# Designing a minibinder against nucleoid-associated protein KDA58_15590

The target is nucleoid-associated protein KDA58_15590 from a Planctomycetaceae bacterium.

Target sequence: MFQGLAQMAKLLSNPQEIQNQAQQMKSRLADMRLPGDAAEGRVQVEASGDHRILSISIDEQLLQEGPEIVQGHVLSACNAALERARSAAAQELSQLTSGLGLPGLDKFLG

Starting binder sequence: SIEEKIKRLYDLAIDAFRGDEEAVEEAIELLEEIAEDVKDDPEASKALKDMIENIKKYAQKNPETAGIYFHIIIVAMLQ

Predicted structure:
């Protein structure tokens, strides 16, 4: 553990490439559309990679089941979409660091 | 433990990368704790302190950049 730190400190002392990549990634994260659904597709939610719920779609007949049931399904769909968005952002981060010639983290963190 | 701190830092790196400015501040504090925890390895401690200085200079206003820096530091620590 810690054997790569001195070499990486030198890499990080030149920030221009990392700042360029971060700006491109900010746009890609904002443009991501990650789905979540509940009630067998009758609630559909989309999230972006940058922490936003972008749309919620509810089947009209589901509304007749009452507000507590609808709220539970919307909550479930939102949480599913946000989790997929976080996973997509984590994968983008891992791919970015691999493109810089750095090994990935997934095998070490489980 | 230092492993728990590294796992927390991984989560903070993702949050910063997604634009969370508060995650940047917490991650910097956590890195400072890790640098103190490993003071018996002067090369590692110095490298961490140098990287923290770079983050403060170049990335504190840009959480996406800071998230990339945190991720790179985690990769380097686990080698």
């Amino acid at each position: 553990m810690f054997q790569g730190l001195a070499q990486m400190a030198k890499l990080l002392s030149n920030p221009q490439e990392i700042q360029n990549q971060a700006q491109q990634m900010k746009s890609r994260l904002a443009d991501m559309r990650l789905p979540g659904d509940a009630a067998e597709g009758r609630v559909q939610v989309e999230a972006s990679g940058d922490h936003r719920i972008l749309s919620i779609s509810i089947d009209e007949q589901l509304l007749q089941e009452g507000p507590e049931i609808v709220q539970g399904h919307v909550l479930s769909a939102c949480n599913a979409a946000l989790e997929r968005a976080r996973s997509a952002a984590a994968q983008e981060l891992s791919q970015l660091t691999s493109g810089l010639g750095l090994p990935g983290l997934d095998k070490f963190l489980g | 433990s230092i492993e728990e701190k590294i796992k927390r830092l991984y989560d903070l790196a993702i949050d910063a990368f997604r634009g969370d400015e508060e995650a940047v501040e917490e991650a910097i504090e956590l890195l400072e704790e890790i640098a103190e925890d490993v003071k018996d390895d002067p090369e590692a401690s110095k490298a961490l302190k140098d990287m923290i200085e770079n983050i403060k200079k170049y990335a504190q206003k840009n959480p996406e950049t800071a998230g990339i820096y945190f991720h790179i530091i985690i990769v380097a620590m686990l080698q």

All structures and binding effects described here are computed predictions, not measurements.

## 1. V75->T

V75, in binder helix 4, packs on target L102, P103 and L105. With threonine in its place, predicted binding is unchanged, and the starting design remains the reference. T75 touches only L105, which suggests that the other two contacts contribute little.

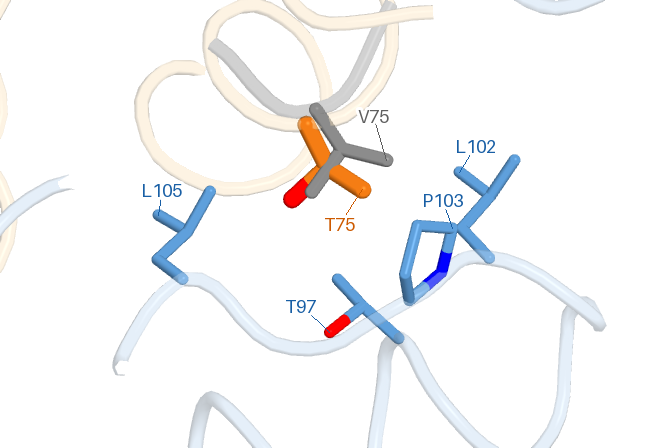
V75->T beside target L102, P103 and L105, with the old side chain in gray, the new one in orange and target residues in blue. Here and below, any dashes link polar atoms that lie close in one sampled model; the text counts only contacts that most of the models share.

## 2. R18->T, G67->L, I68->V, Y69->I

In binder helix 1, R18 hydrogen-bonds to the target G49 backbone and packs on H51, R86 and A89. In helix 4, G67 grazes target L93, I68 contacts I18, A22, L93 and L96, and Y69 lies against L12 and I18, bonding to the L12 backbone.

Predicted affinity decreases. L67 adds packing on target M25 and L93, but V68 loses L93, and both hydrogen bonds disappear. These losses may outweigh the added packing.

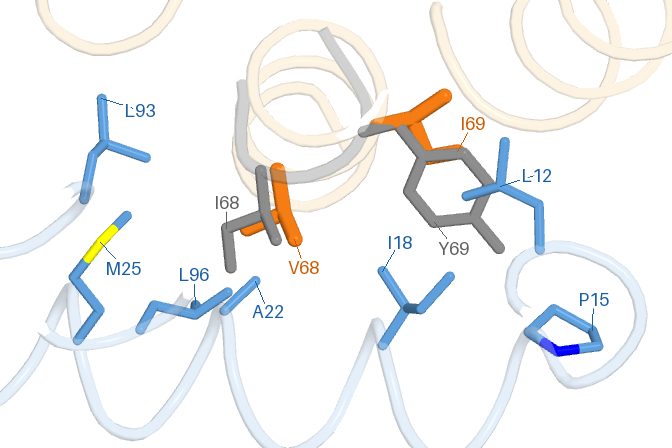
I68->V and Y69->I near target L12, I18, A22, L93 and L96.

## 3. R18->F, L48->A, Y58->S

Binder R18 bonds to target G49. In helix 3, L48 rests on target L5, while Y58 packs on P15 and makes a backbone hydrogen bond to Q19.

The combination is predicted to be damaging. F18 lies against target D50, H51 and A89, but its ring cannot replace the hydrogen bond. The small A48 and S58 make no lasting contact, so any of the three changes could contribute.

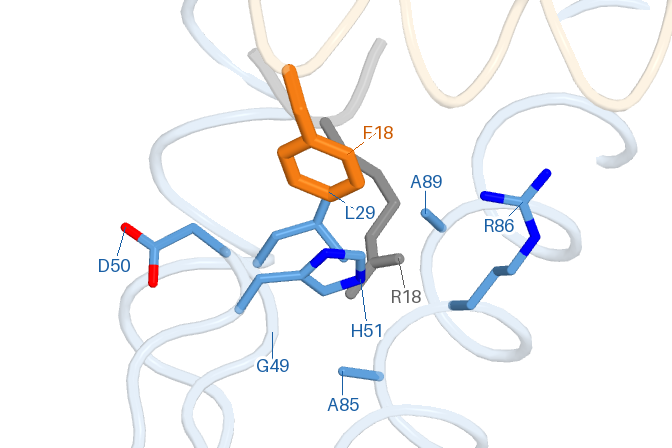
R18->F among target G49, D50, H51, R86 and A89.

## 4. R18->Q

Binder R18 bonds to the target G49 backbone and packs on H51, A89 and the positively charged R86. Glutamine brings a large predicted gain, and this mutant becomes the reference.

Q18 keeps the hydrogen bond and all three packing partners. Its neutral amide can still donate to a backbone carbonyl, so the likely benefit is relief of repulsion with target R86.

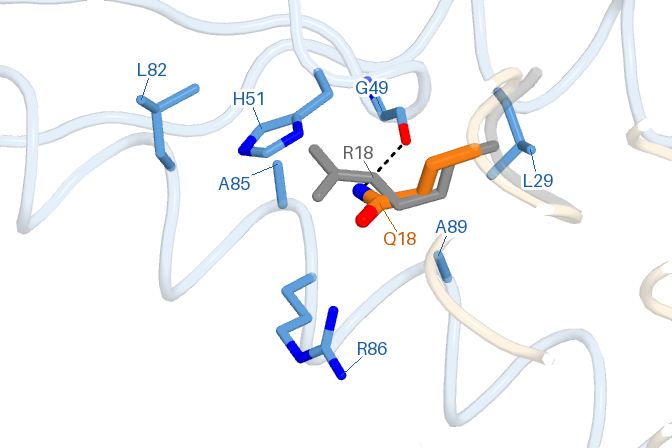
R18->Q beside target G49, H51, R86 and A89.

## 5. Q18->D, V38->L, V75->T

Binder Q18 bonds to target G49, V38 in helix 2 touches target F2, and V75 contacts L102, P103 and L105. Predicted binding is reduced.

L38 keeps F2, and T75 touches target T97 and L102. D18 bonds to target H51 but loses G49, R86 and A89. Since V75->T was tolerated earlier, aspartate is a plausible cause: it is shorter and cannot donate a hydrogen bond to a carbonyl.

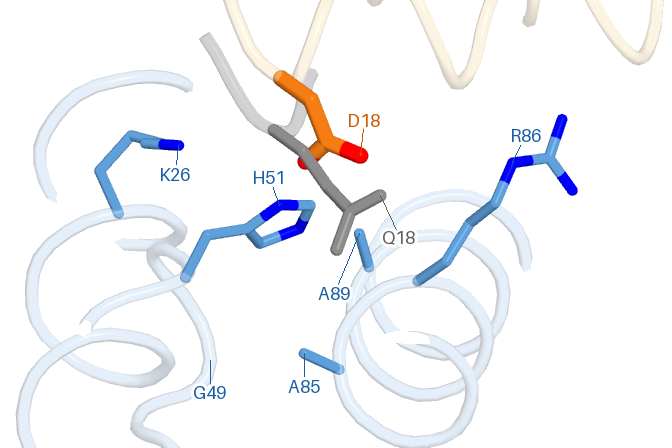
Q18->D near target G49, H51, R86 and A89.

## 6. F17->N, Q18->L, I74->Q

F17, in binder helix 1, spans target M25, L29, A89, E92 and L93. Its neighbor Q18 bonds to target G49, and I74 in helix 4 packs on L105.

The result is a predicted loss. N17 keeps only L93, Q74 has no stable partner, and L18 preserves the packing but not the hydrogen bond. Polar groups at greasy sites and the missing bond may both cost something.

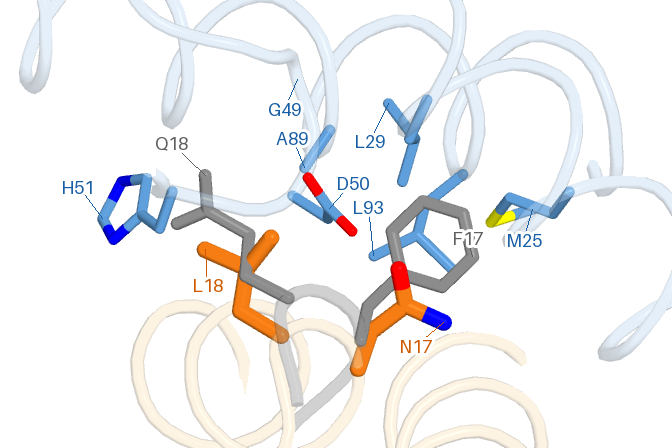
Q18->L and F17->N near target M25, L29, G49, H51 and L93.

## 7. I14->K, D15->A, Y58->M

In binder helix 1, I14 packs on target R86 and A90, and D15 forms a salt bridge with R86. Y58 contacts target P15 and Q19.

Predicted affinity decreases sharply. None of the new residues holds a contact, and the binder also loses D11's salt bridge to R86 and Q18's bond to G49. Adding a positive charge while removing a negative one near target R86 probably unsettles this patch.

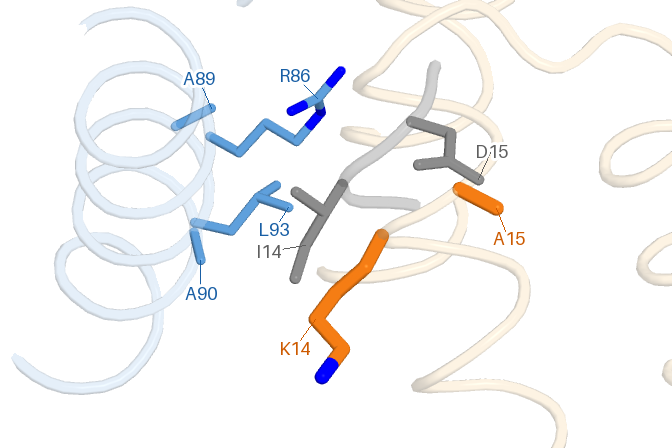
I14->K and D15->A beside target R86 and A90.

## 8. Y58->W

Binder Y58 packs on target P15 and bonds to Q19. Tryptophan is predicted to be tolerated, leaving the reference as it is. W58 keeps P15 without the hydrogen bond, so an aromatic ring against the proline may be sufficient.

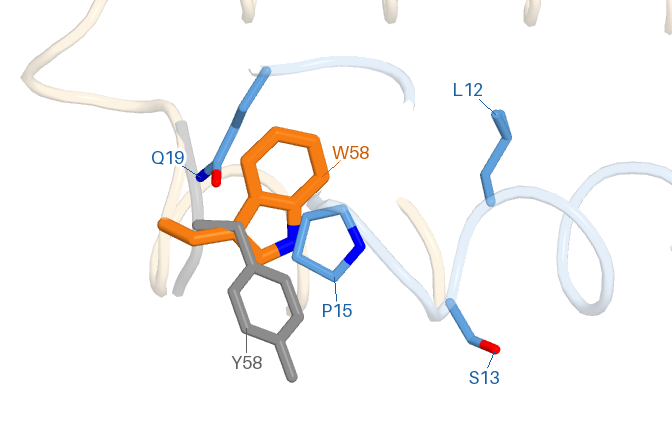
Y58->W beside target P15 and Q19.

## 9. Q18->L, E43->V, L48->R, N54->D

Binder Q18 bonds to target G49. In helix 3, E43 has no regular partner, L48 touches target L5 and N54 touches S13.

A large predicted loss follows. L18 keeps only target H51 and A89, V43 and R48 make no stable contact, and D54 grazes L12. Binder V38 and A47 also lose target F2 and L5, suggesting that two separate patches loosen.

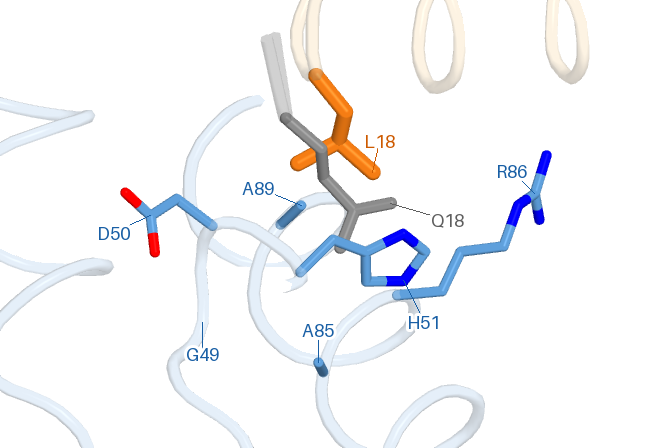
Q18->L near target G49, H51, R86 and A89.

## 10. I6->L, F17->V, L48->D, I73->V

In binder helix 1, I6 touches target F108 and F17 spans the patch around M25 and L93. L48 packs on target L5, and I73 in helix 4 on L12.

Predicted binding is unchanged, and the changes are not kept. L6 retains target F108, V17 holds M25, L29 and L93, and V73 loses L12. D48 touches target F2 and L5 and bonds to the A6 backbone. Gains may offset losses, but position 17 does not appear to need a ring.

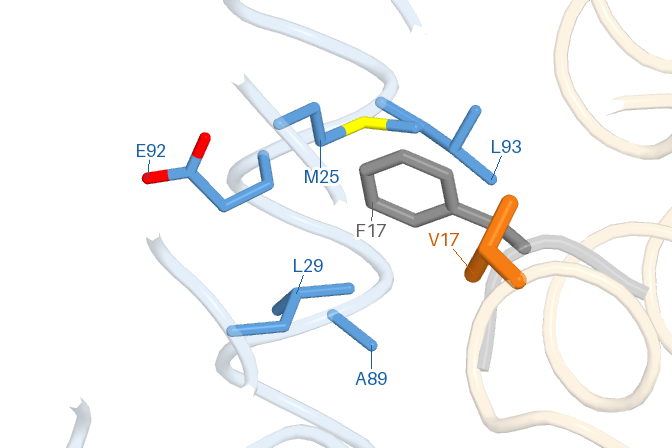
F17->V against target M25, L29 and L93.

## 11. K7->M, Q18->N, T65->S

In binder helix 1, K7 packs on target F108 and Q18 bonds to G49. T65, in helix 4, lightly brushes target I18, Q19 and A22.

Predicted binding is greatly reduced. M7 shifts to target L109 and S65 keeps the same faint contacts, while N18 retains only H51. Asparagine is one carbon shorter than glutamine and probably cannot reach G49, although this mutant does not isolate that effect.

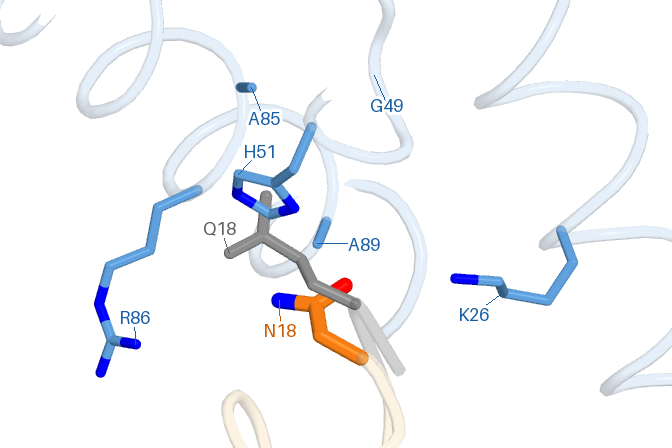
Q18->N near target G49, H51, R86 and A89.

## 12. E3->H, Y69->M, A76->G

E3, early in binder helix 1, grazes target F108. Y69 packs on target L12 and I18 and bonds to the L12 backbone, while A76 in helix 4 touches L5 and M8.

Predicted affinity increases, making this the reference. H3 remains marginal, and M69 loses the hydrogen bond but adds target P15. G76 forms a backbone-to-backbone bond with target G4. Removing the methyl group may let the chains approach, though no change can be credited alone.

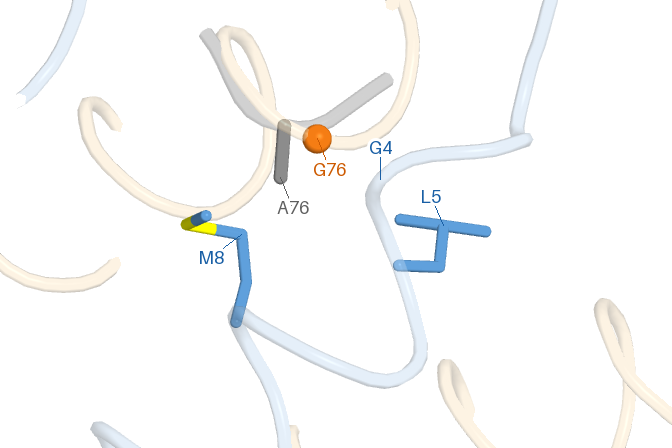
A76->G beside target G4, L5 and M8.

## 13. Q18->R

Binder Q18 bonds to target G49 and packs on H51 and A89. Restoring arginine is predicted to be damaging.

R18 keeps the G49 bond and even adds one to target H51, but again places positive charge beside R86. Together with mutant 4, this suggests that repulsion outweighs the extra contacts.

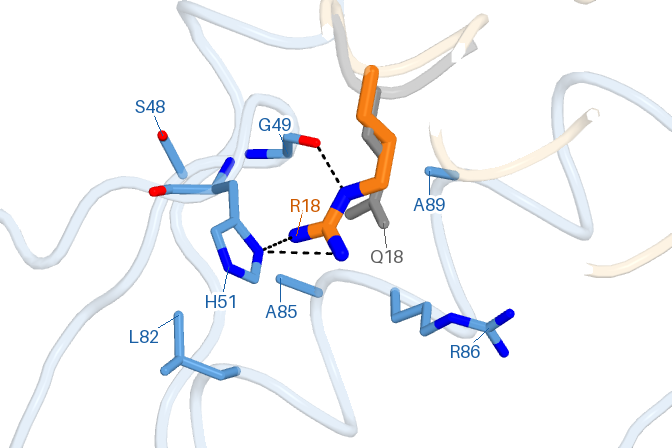
Q18->R beside target G49, H51, R86 and A89.

## 14. H71->W

H71, in binder helix 4, packs on target L93, T97 and L105 and hydrogen-bonds to T97. Predicted affinity holds steady, so histidine stays. W71 keeps the same packing partners without the bond, which is either dispensable or offset by the larger ring.

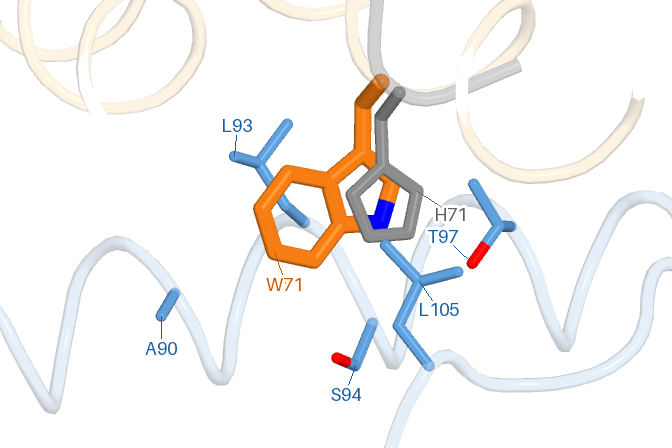
H71->W among target L93, T97 and L105.

## 15. K7->Y, A13->E, F17->S, E64->R

In binder helix 1, K7 grazes target L109, A13 grazes L93, and F17 covers the patch around M25 and L93. E64, in helix 4, lies against target K26.

Predicted binding is reduced. Y7 packs on target L109, E13 on L93, S17 on M25 and L93, and R64 on M25 and K26. Likely costs are R64's positive charge beside K26 and the polar groups placed against L93.

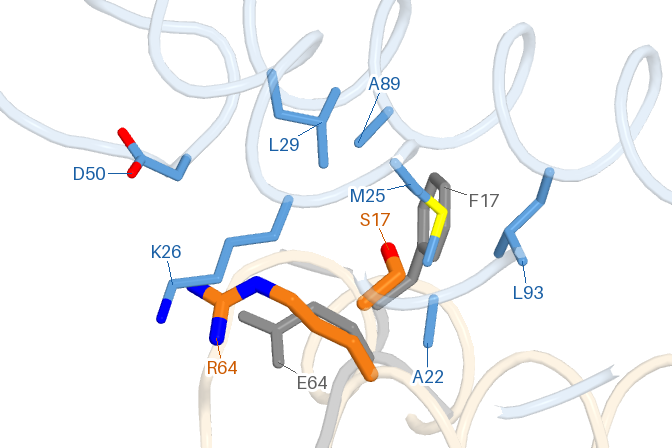
F17->S and E64->R near target M25, K26 and L93.

## 16. K7->M, D15->E, F17->A, N54->Q

Binder K7 brushes target L109, D15 forms a salt bridge with R86, and F17 contacts M25, L29, A89, E92 and L93. Binder N54 sits just within reach of target L12 and S13.

The set is predicted to be advantageous and becomes the reference. M7 packs on target F108, and Q54 bonds to the L12 backbone. E15 loses the salt bridge and A17 keeps only M25 and L93, yet binder Q18 gains a bond to the target A85 backbone. The smaller residue at 17 may let the helices settle closer, but the four effects cannot be separated.

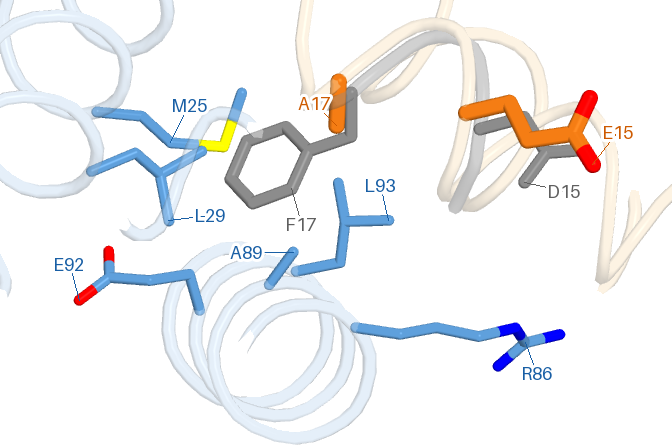
F17->A and D15->E near target M25, R86 and L93.

## 17. I72->F

I72, in binder helix 4, packs among target M8, L11, L12 and L102. With phenylalanine, predicted binding is unchanged, and isoleucine is retained. F72 trades target L11 and L102 for I18, L96, T97 and L100, so this hydrophobic pocket seems to accept either shape.

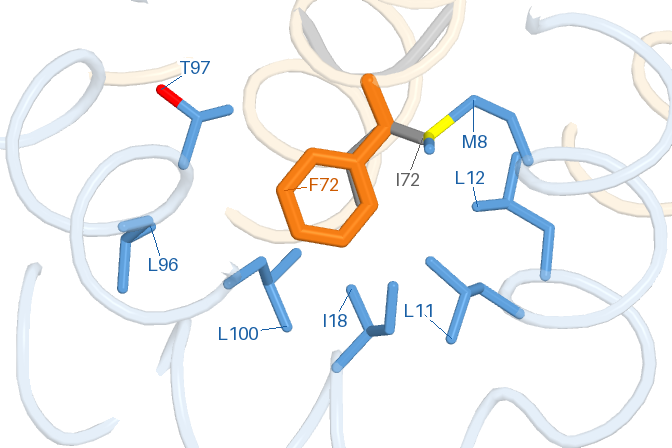
I72->F among target M8, L11, L12, I18, L96 and L100.

## 18. I68->V, I72->E, Q79->T

Binder I68 contacts target I18, Q21, A22, M25, L93 and L96, and I72 occupies the pocket around M8 and L12. Q79, at the binder's tail, makes a backbone bond with target M1.

The predicted loss is severe, and the complex cannot be modelled reliably enough to assign new contacts. Burying a glutamate among hydrophobic side chains is the likeliest cause, though the other changes may contribute.

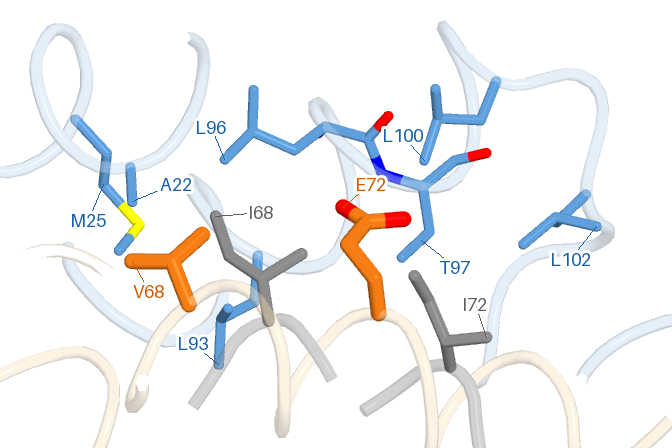
I68->V and I72->E, laid onto the reference pose, near target A22, M25, L93, L96 and L102.

## 19. H3->L, Y10->V, I14->W, A17->L

All four positions lie in binder helix 1. H3 has no lasting contact, Y10 packs on target L105, I14 on R86 and A90, and A17 on M25 and L93.

Predicted affinity decreases steeply. L3 stays unengaged, V10 only grazes target L109, and L17 keeps just M25. W14 spreads over target R86, A89, A90, L93 and L109, while binder D11 and Q18 lose their bonds to R86 and G49. The bulky ring may push these polar partners apart.

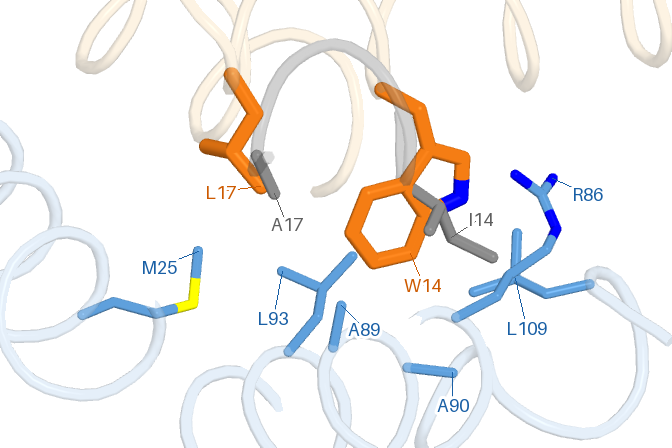
I14->W and A17->L near target M25, R86, A90 and L93.

## The final design

Mutant 16 is the best design, with a confidently modelled interface and predicted binding far better than the start. It carries E3->H, K7->M, D15->E, F17->A, R18->Q, N54->Q, Y69->M and A76->G.

Final sequence: SIHEKIMRLYDLAIEAAQGDEEAVEEAIELLEEIAEDVKDDPEASKALKDMIEQIKKYAQKNPETAGIMFHIIIVGMLQ

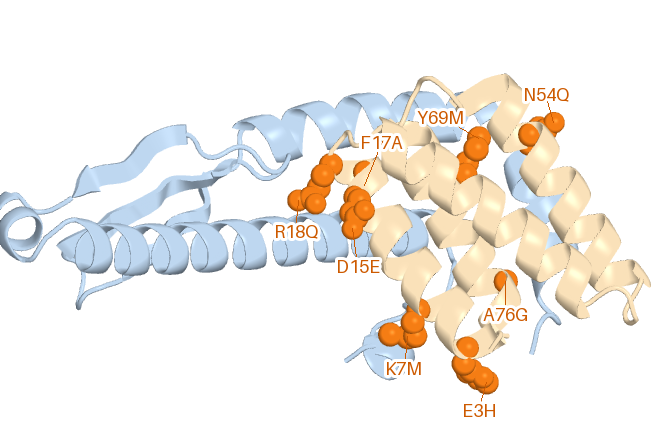
The final complex, with the target pale blue, the binder pale orange and side chains that differ from the start as orange spheres.

## What this target wants

The predictions favor a hydrophobic face on binder helices 3 and 4, with M51, I68, M69 and I72 covering the target's M8, L12, I18 and L96. Position 72 accepts isoleucine or phenylalanine, and aromatic rings suit 58 and 71. Backbone bonds from G76, M77 and Q79 hold the target's N-terminus.

On helix 1, the clearest predicted preference is glutamine at 18, which reaches the target G49 backbone without bringing positive charge to R86. Nearby, the best design pairs an acidic D11 with a medium-sized hydrophobic I14, and alanine suffices at 17.

The predictions argue most directly against arginine at 18. Mutants with several changes also caution against side chains at 18 that miss G49, lysine or tryptophan at 14, positive charge facing target K26, and a buried charge at 72.